The target is the IIB subunit of a bacterial lactose/cellobiose-specific phosphotransferase system, which couples sugar uptake to phosphorylation. The binder is a nanobody of 121 residues.

Target sequence: MKKILVACGTGMATSTMISEKIKGILEEKGIDCVINQCILSEIASNASNVDLIVTSMRVDEEYNAPVLLGTAFLTGINEEEATEKLLEILS

Starting nanobody: QVQLQESGGGVVGPGGSLRLACAFSGRTSSIRFVAWFRQTPGEERDFVAAILWSKGITSYGDFVEGRFTITRDNAKNTVNLQMNFLKPEDTADYYCAAELKGDYGNFYKYWGQGTQVTVSS

This is the structural model for those sequences.
């Protein structure tokens, strides 16, 4: 069971769309996951025991888990690269 | 397979409005995401808006600034982009694109041919 935190700075609708895209990718690959959402300022308090943090915008902070910029999962721009990185981290 | 066709482009003055439509045909029950992109010659394509078909949840590119609205019409198998308060920098070819269930991890696979929007004084 992989634990993913999706964090947004613009609104929960964007993070929900990113979450749905990631969930679909992982389901197709047979990777079980739990996805939780938070706002960017709450990452540190929500990042305990997560396998991946996906953000809707760039963050400079380092956390206990890898950080992936998730805008590609919404826009399709560089989606292939982002998907490869997603799967590399979670495999 | 799904086929997409845009319509509604044209020429307007600054501050004007246009309503673009994207009509789907073929395997439309498999649509998961629909998006609008725009592109000017020699530049990378820009993300304009997206909608999650099943839930109607939407997201927009930052440059939209509340001026555009993406909507779906399940009965007509269309997605519309209402564009208000148009600026000269909105001049571009506008494309709709779709991602189907089971195509996750790929780019938007299905694209329309584009419709030109020109905003000129």
């Amino acid at each position: 069971m992989k634990k993913i935190l999706v964090a947004c700075g613009t609104g929960m609708a964007t993070s929900t769309m990113i979450s749905e895209k990631i969930k679909g990718i992982l389901e197709e690959k047979g990777i079980d996951c739990v996805i939780n959402q938070c706002i960017l300022s709450e990452i540190a308090s929500n990042a305990s025991n997560v396998d991946l943090i996906v953000t809707s915008m760039r963050v400079d902070e380092e956390y206990n888990a890898p950080v992936l910029l998730g805008t590609a999962f919404l826009t399709g721009i560089n989606e292939e690269e982002a998907t490869e990185k997603l799967l590399e981290i979670l495999s | 397979q799904v086929q997409l066709q845009e319509s509604g482009g044209g020429v307007v003055g600054p501050g004007g409005s246009l309503r673009l439509a994207c009509a789907f045909s073929g395997r439309t029950s498999s649509i998961r995401f629909v998006a609008w992109f725009r592109q000017t010659p020699g530049e990378e394509r820009d993300f304009v808006a997206a909608i999650l078909w099943s839930k109607g949840i939407t997201s927009y590119g930052d440059f939209v600034e509340g001026r555009f609205t993406i909507t779906r019409d399940n009965a007509k198998n269309t997605v519309n982009l209402q564009m208000n308060f148009l600026k000269p920098e909105d001049t571009a070819d506008y494309y709709c694109a779709a991602e189907l269930k089971g195509d996750y991890g790929n780019f938007y696979k299905y694209w329309g041919q584009g419709t030109q929007v020109t905003v000129s004084s």

The site is largely helical. One stretch of the target runs from A13 to E28, passing from small and nonpolar side chains to a mostly charged surface. Another runs from F73 to T83 and includes a short loop at G76 and I77. Numbering is sequential along each chain and follows no antibody scheme.

All structures and binding effects here are model predictions, and experiments might show otherwise. Each round mutates the template, the best design so far, which changes only when a variant outranks it.

## Round 1: Y104Q+N106D

The Y104Q+N106D variant is predicted to bind about as tightly as the template. In the binder's CDR3, Y104 lies across target G24, I25 and E28. Glutamine shifts toward E28 and K29 and adds a backbone hydrogen bond to E28, while D106 puts a negative charge near target E79. These effects may cancel, or each may be small. Neither mutation is kept.

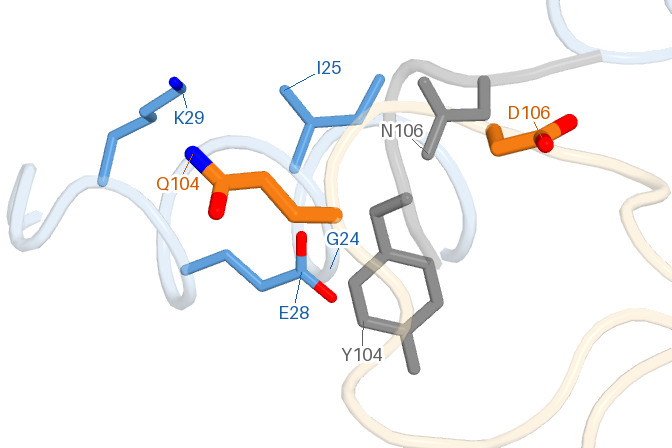
Y104Q+N106D near target G24, I25, E28 and K29, with old side chains gray, new ones orange and target residues blue. Here and below, any dashes link polar atoms that lie close in one sampled model; the text follows the consensus of the predictions, so the two can differ.

## Round 2: K55E+G105T

K55E+G105T leaves predicted binding as it was. Reversing the charge at CDR2 position 55 removes a salt bridge to target E20, and T105 loses the glycine's faint contacts around I25 and E79. The bridge seems to contribute little, as is common for charges exposed to water. The template stands.

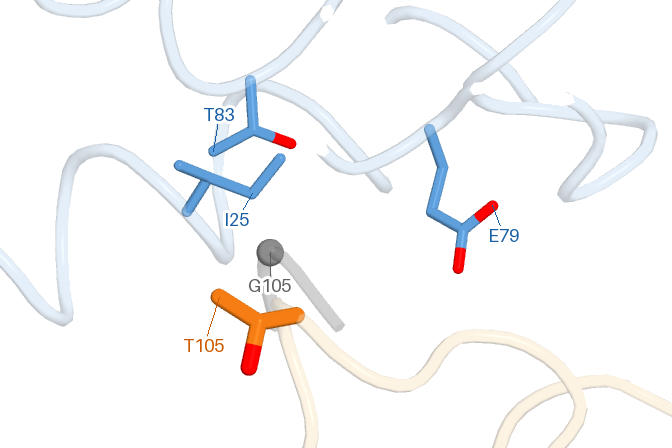
G105T near target I25, E79 and T83.

## Round 3: A50Y+Y108R

Compared with the template, A50Y+Y108R shows a large loss of predicted affinity. A50 in CDR2 only grazes target M17, and Y108 in CDR3 rests against G76. The variant cannot be placed reliably, so its contacts are unknown. Crowding at 50 and loss of the ring at 108 are both plausible causes, and the pair is discarded.

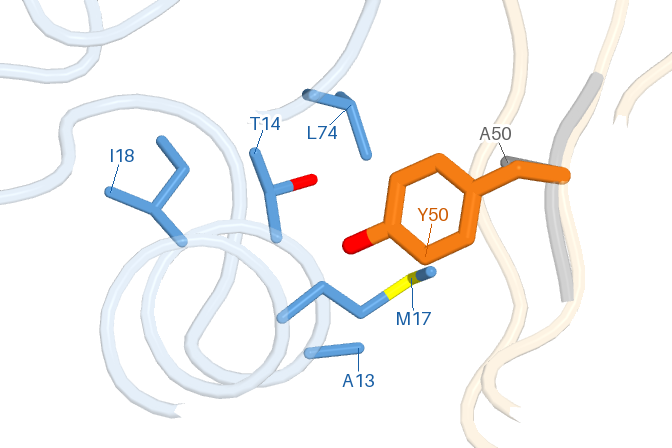
A50Y near target T14, M17 and L74, with the variant laid onto the earlier design's pose.

## Round 4: G102F+Y104N

One would expect G102F+Y104N to bind about as tightly as the template. F102 merely brushes target E28, as the glycine does. N104 gives up the tyrosine's packing along the helix, while binder Y108 gains contact with T75. This edge of CDR3 appears tolerant in the present template, which is retained.

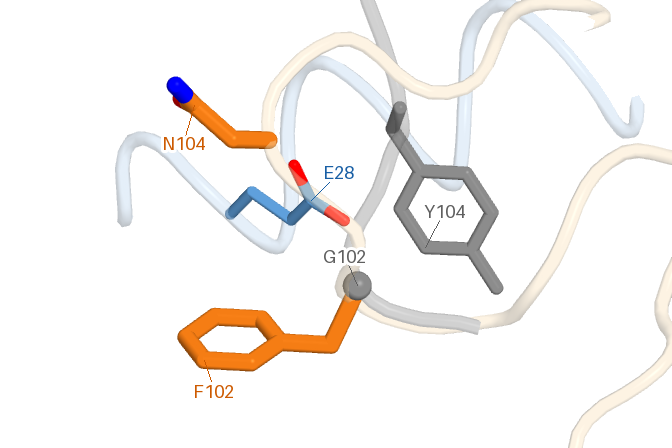
G102F+Y104N near target E28, with the old binder laid onto the new pose.

## Round 5: R32F+I51Y

Predicted binding improves with R32F+I51Y. In CDR1, R32 forms a salt bridge with target E20 and a hydrogen bond to its backbone. Phenylalanine instead lies against E20 and K21, whose side-chain methylenes can support a ring despite their charged tips. Position 51 stays marginal to M17, which suggests that F32 matters more, though the two are not separated here. Both enter the template.

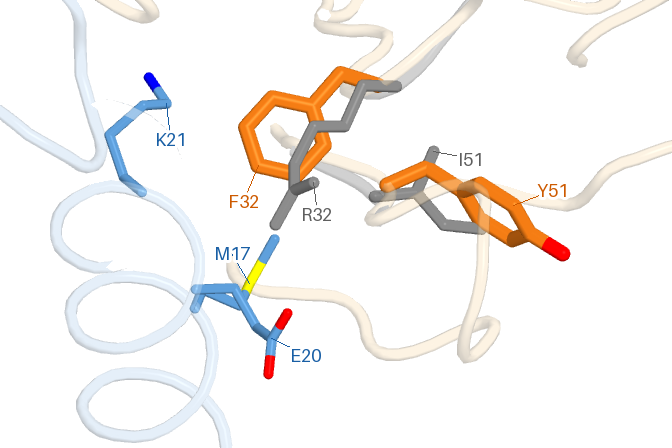
R32F+I51Y near target M17, E20 and K21.

## Round 6: A50M+G102D

Modelled engagement of the target wanes sharply with A50M+G102D, and no dependable binding arrangement emerges. A50 sits just within reach of target M17 and L74, where even a flexible methionine may not fit. Aspartate at 102 could also be repelled by nearby target E28. Both mutations are dropped.

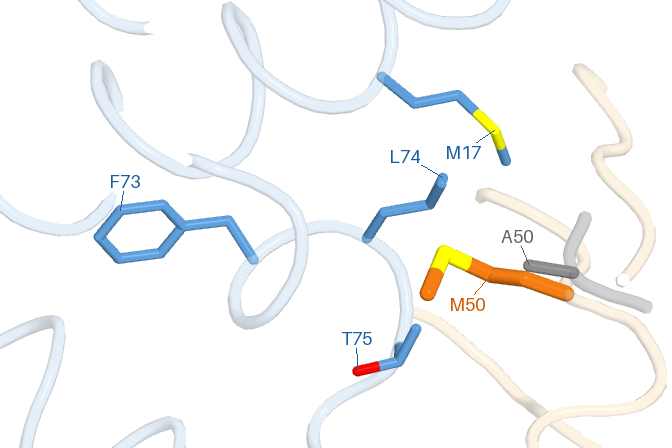
A50M near target M17, F73, L74 and T75.

## Round 7: E99Y

The E99Y variant is predicted to bind less tightly than the template. E99 in CDR3 forms a salt bridge with target K21, although it also lies near the like charge of E79. Tyrosine keeps the packing against K21 but gains no polar partner. In this setting, relief from repulsion apparently does not repay the lost bridge, so E99 stays.

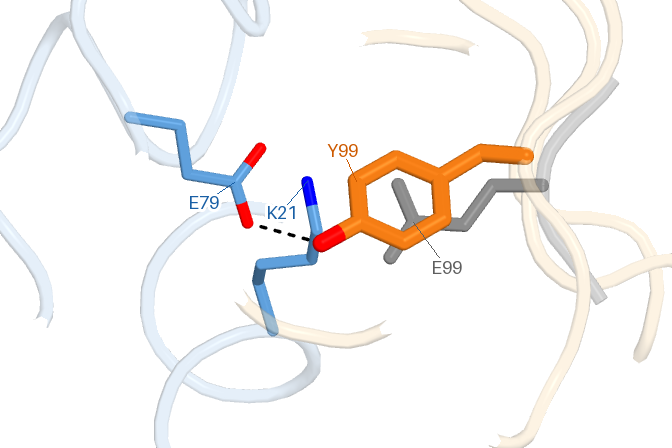
E99Y near target K21 and E79.

## Round 8: Y51I+I57A

Y51I+I57A has no clear effect on predicted binding. Position 51 remains peripheral. In CDR2, I57 covers target A13, T16 and M17; alanine loses T16, while binder L52 picks up M17, perhaps in compensation. Neither Y51 nor the full bulk of I57 looks essential, but the template is unchanged.

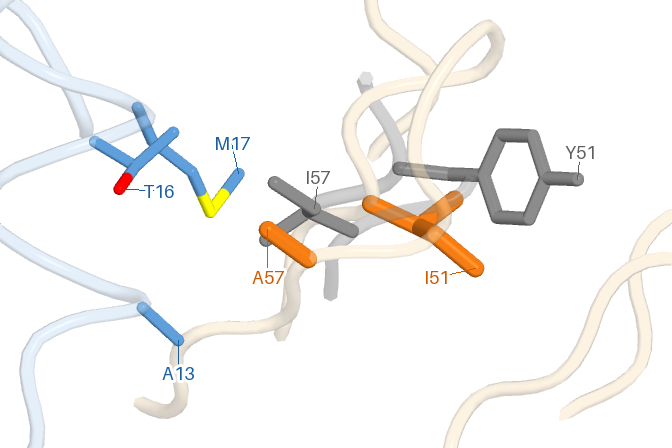
Y51I+I57A near target A13, T16 and M17.

## Round 9: Y104E+G105R

Relative to the template, Y104E+G105R shows essentially no change in computed affinity. Position 104 trades contact with target E28 for G24. R105 takes over the packing against E28 but approaches the positive charge of K29. Neither new charge forms a salt bridge, and neither is kept.

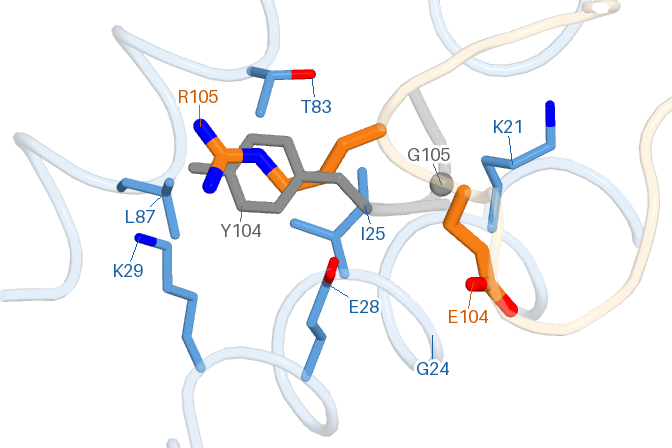
Y104E+G105R near target G24, I25, E28 and K29.

## Round 10: Y104A+N106D

The Y104A+N106D variant is expected to bind much as the template does. Alanine touches target I25 where tyrosine meets E28, and D106 loses the asparagine's slight contact with E79. So far, position 104 accepts very different side chains, suggesting that it bears little load. The template stands.

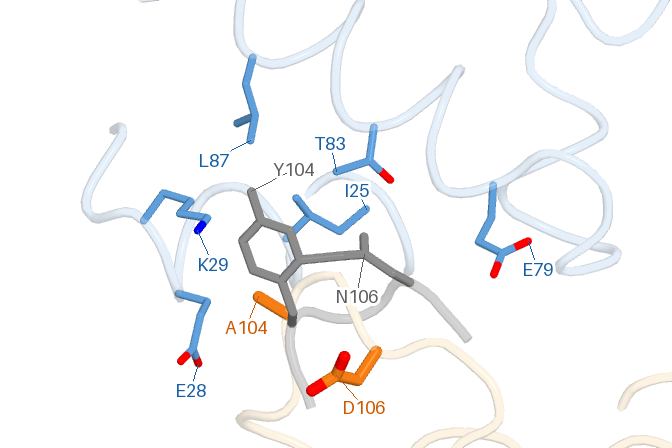
Y104A+N106D near target I25, E28 and E79.

## Round 11: A50F+Y51I

Predicted binding worsens greatly with A50F+Y51I, and the variant finds no convincing placement. Y51I is tolerated in round 8, so suspicion falls on F50. Tyrosine, methionine and phenylalanine at 50 all accompany the same collapse, which suggests that alanine's light contact with target M17 and L74 leaves little spare room. The pair is rejected.

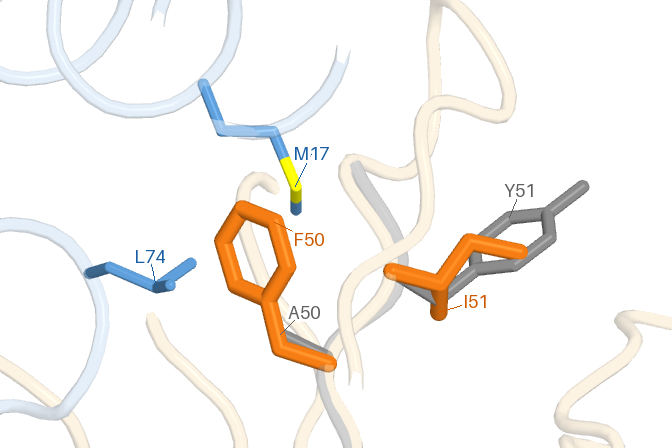
A50F+Y51I near target M17 and L74, with the variant laid onto the earlier design's pose.

## Round 12: I57L

Modelled engagement strengthens with I57L. Leucine covers the same target residues as isoleucine: A13, T16 and M17. Around it, binder L52 moves from E20 to M17, and S59 also gains contact with M17. Branching farther from the backbone probably lets CDR2 settle more closely around the methionine. L57 joins the template.

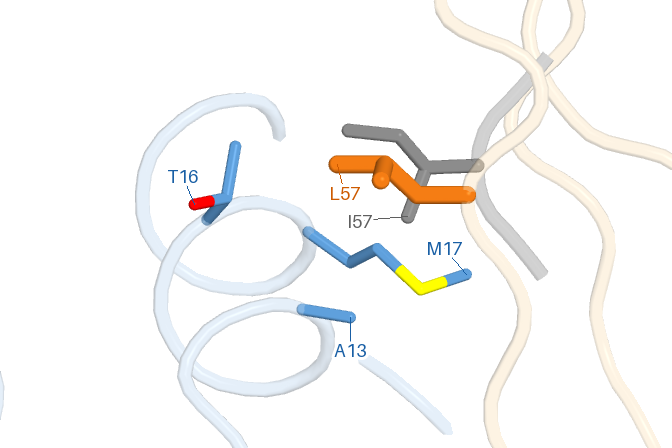
I57L near target A13, T16 and M17.

## Round 13: L57R+F107V

The L57R+F107V variant is predicted to bind far less tightly than the template. Arginine retains target T16 but loses A13 and M17, a patch poorly suited to a charge. In CDR3, valine scarcely reaches E79, where F107 makes full contact. Binder L52 and K55 gain packing against E20 while F32 loses it. Either mutation could be responsible, and neither is kept.

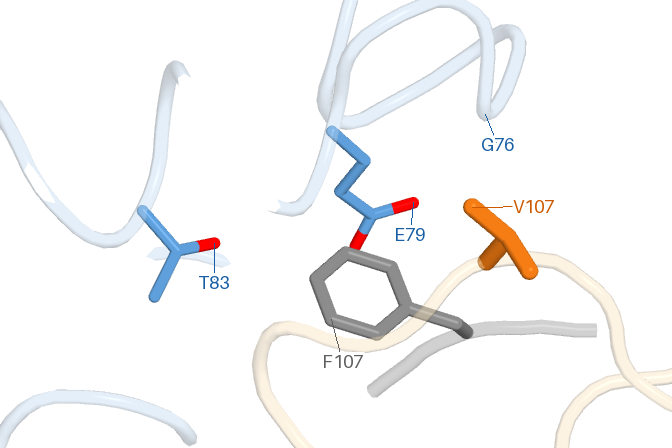
F107V near target G76, E79 and T83.

## Round 14: S59F+Y108F

S59F+Y108F sharply reduces predicted binding. In the template, binder S59 hydrogen-bonds to target T14 beside M17 and L74, while Y108 hydrogen-bonds to the L74 backbone and lies over T75 and G76. Each mutation removes a hydroxyl, and F59 adds considerable bulk. Lost hydrogen bonds are a plausible cause, but the variant's position is too uncertain to confirm this. It is discarded.

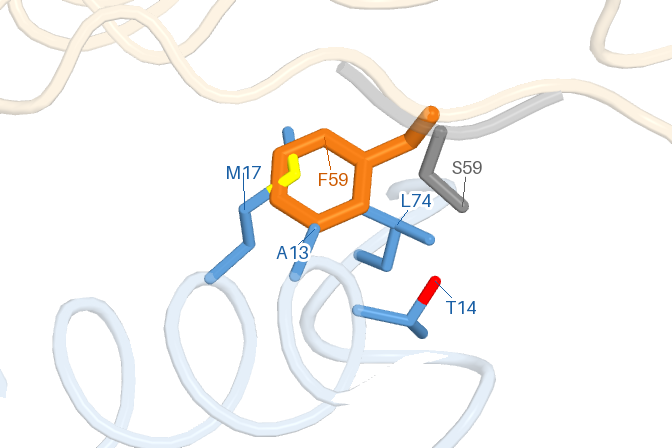
S59F near target T14, M17 and L74, with the variant laid onto the earlier design's pose.

## Round 15: L52I+F107I

Against the template, L52I+F107I shows a large loss of computed affinity. Binder L52 normally meets target M17, and F107 meets E79. Both replacements stay hydrophobic but branch next to the backbone, which may spoil the fit. With no trustworthy model of the complex, the contacts cannot explain the loss. The template stands.

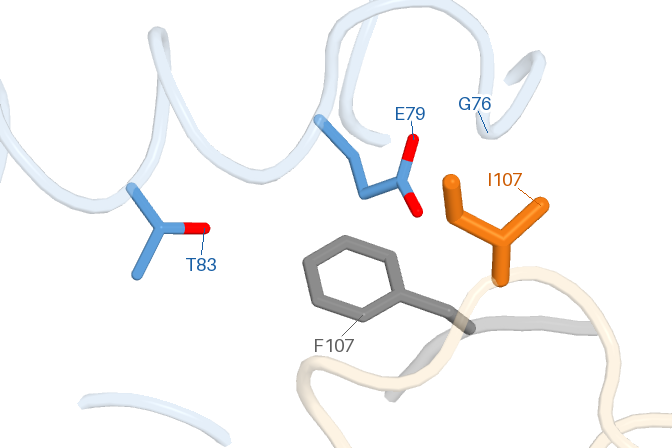
F107I near target G76, E79 and T83, with the variant laid onto the earlier design's pose.

## Round 16: S59R+F107Y

One would expect S59R+F107Y to bind more weakly than the template. R59 preserves the hydrogen bond to target T14 and the contacts with M17 and L74, while Y107 adds G76 to its contact with E79. Binder L52 regains E20, but framework residue F47 loses L74. The long arginine may disturb that hydrophobic packing, though the cause is not isolated. Neither mutation is adopted.

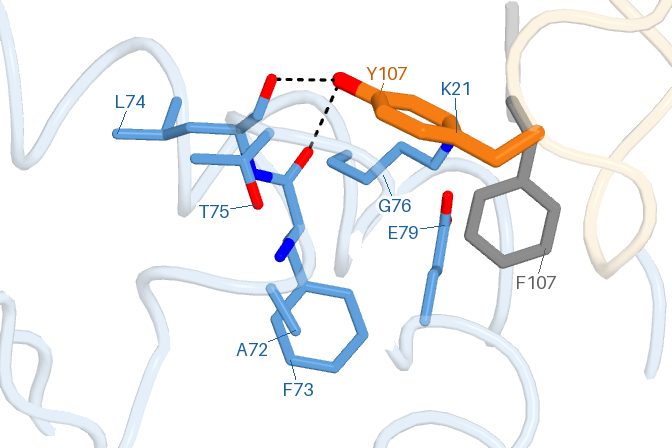
F107Y near target L74, T75, G76 and E79.

## Round 17: E99Y+F107T

Predicted binding improves greatly with E99Y+F107T. Y99 replaces the salt bridge with hydrogen bonds and packing to both target K21 and E79. T107 gives up E79 and hydrogen-bonds to the G76 backbone. Elsewhere, binder F33 gains contact with L74, S59 with T14, and Y104 with K21.

E99Y alone lowers predicted affinity in round 7, with F107 present. The smaller threonine plausibly clears the tyrosine's path to E79, although F107T is never tested alone and the template now also carries L57. Both mutations are carried forward.

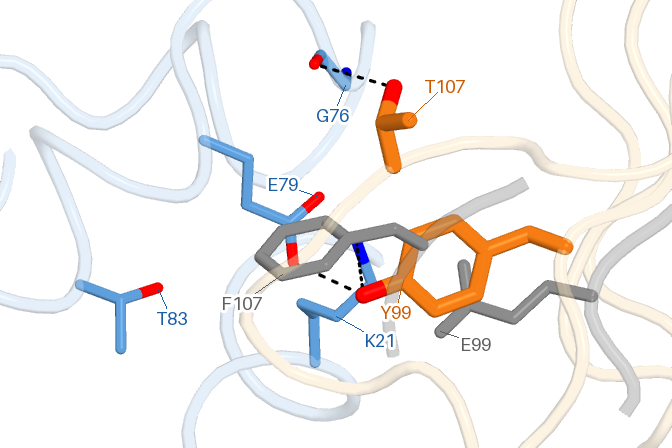
E99Y+F107T near target K21, G76 and E79.

## Round 18: L57I+Y104N

Modelled engagement falls steeply with L57I+Y104N. Isoleucine loses target A13, and asparagine only skims E28 where Y104 spans K21, G24, I25 and E28. Binder Y99 loses E79 and F33 loses L74, although F37 gains T75. Undoing round 12 probably accounts for some of the loss, and Y104 may matter more now that it reaches K21. The template is retained.

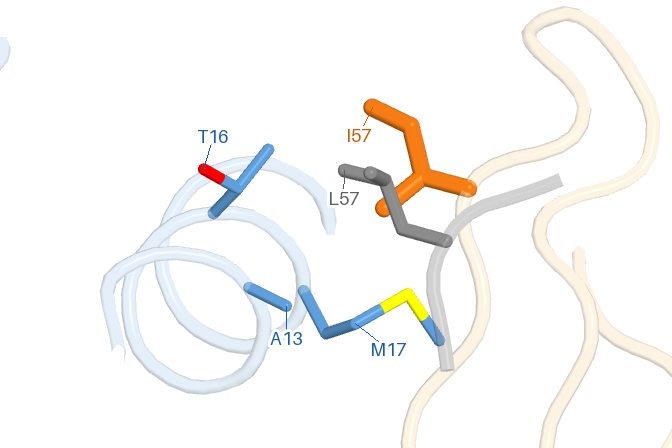
L57I near target A13, T16 and M17.

## Round 19: F32R+T107R

The F32R+T107R variant is predicted to bind far less tightly than the template. R32 restores the salt bridge to target E20 but gives up the ring's packing. R107 loses the bond to G76 and hardly meets E79, despite their opposite charges. Binder F37 gains T75, but F33 loses L74, L57 loses M17, and Y99 loses its hydrogen bond to E79. Both arginines may contribute, and neither is kept.

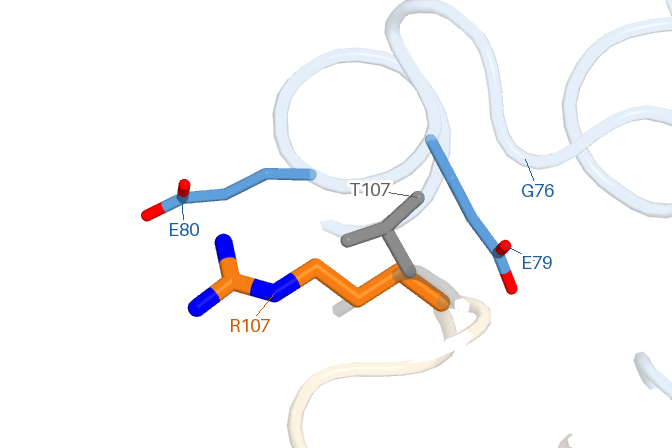
T107R near target G76, E79 and E80.

## What the predictions favor

The best design comes from round 17 and carries R32F+I51Y+I57L+E99Y+F107T. It is predicted to bind far better than the starting nanobody, with a confidently modelled interface.

Final sequence: QVQLQESGGGVVGPGGSLRLACAFSGRTSSIFFVAWFRQTPGEERDFVAAYLWSKGLTSYGDFVEGRFTITRDNAKNTVNLQMNFLKPEDTADYYCAAYLKGDYGNTYKYWGQGTQVTVSS

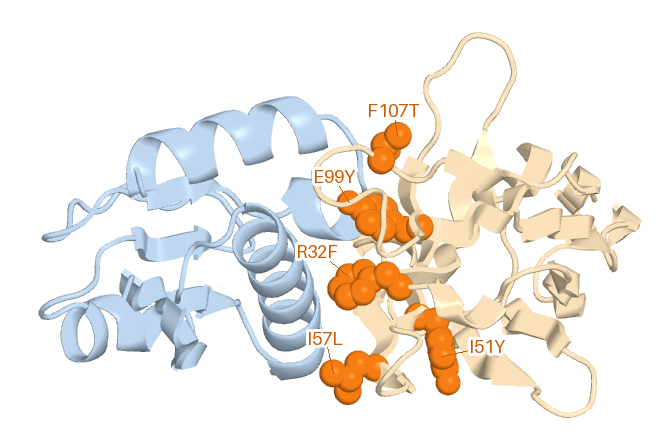
The final complex, with the target pale blue, the binder pale orange and side chains that differ from the start as orange spheres.

The predictions favor hydrophobic cover over target M17 and L74, supplied by binder F33, F47, L52 and L57. Leucine outperforms isoleucine at 57, the only gain traced to a single mutation. Small residues suit the neighboring positions: alanine at 50, and serine at 59 bonding to T14.

On the target's charged surface, they favor aromatic side chains: F32 against E20 and K21, Y104 along the helix, and Y99 linking K21 to E79. Y99 is favored together with a small, polar T107. That threonine and Y108 hold the target backbone at G76 and L74, respectively. Positions 51, 55, 102, 105 and 106 appear more permissive, at least in the earlier templates.

The changes to avoid, each seen only alongside another mutation, are bulk at 50 or 59, arginine at 57 or 107, and loss of the tyrosine at 108. Salt bridges to E20 appear dispensable, and the predictions favor close packing and well-placed hydrogen bonds over simply matching this target's charges.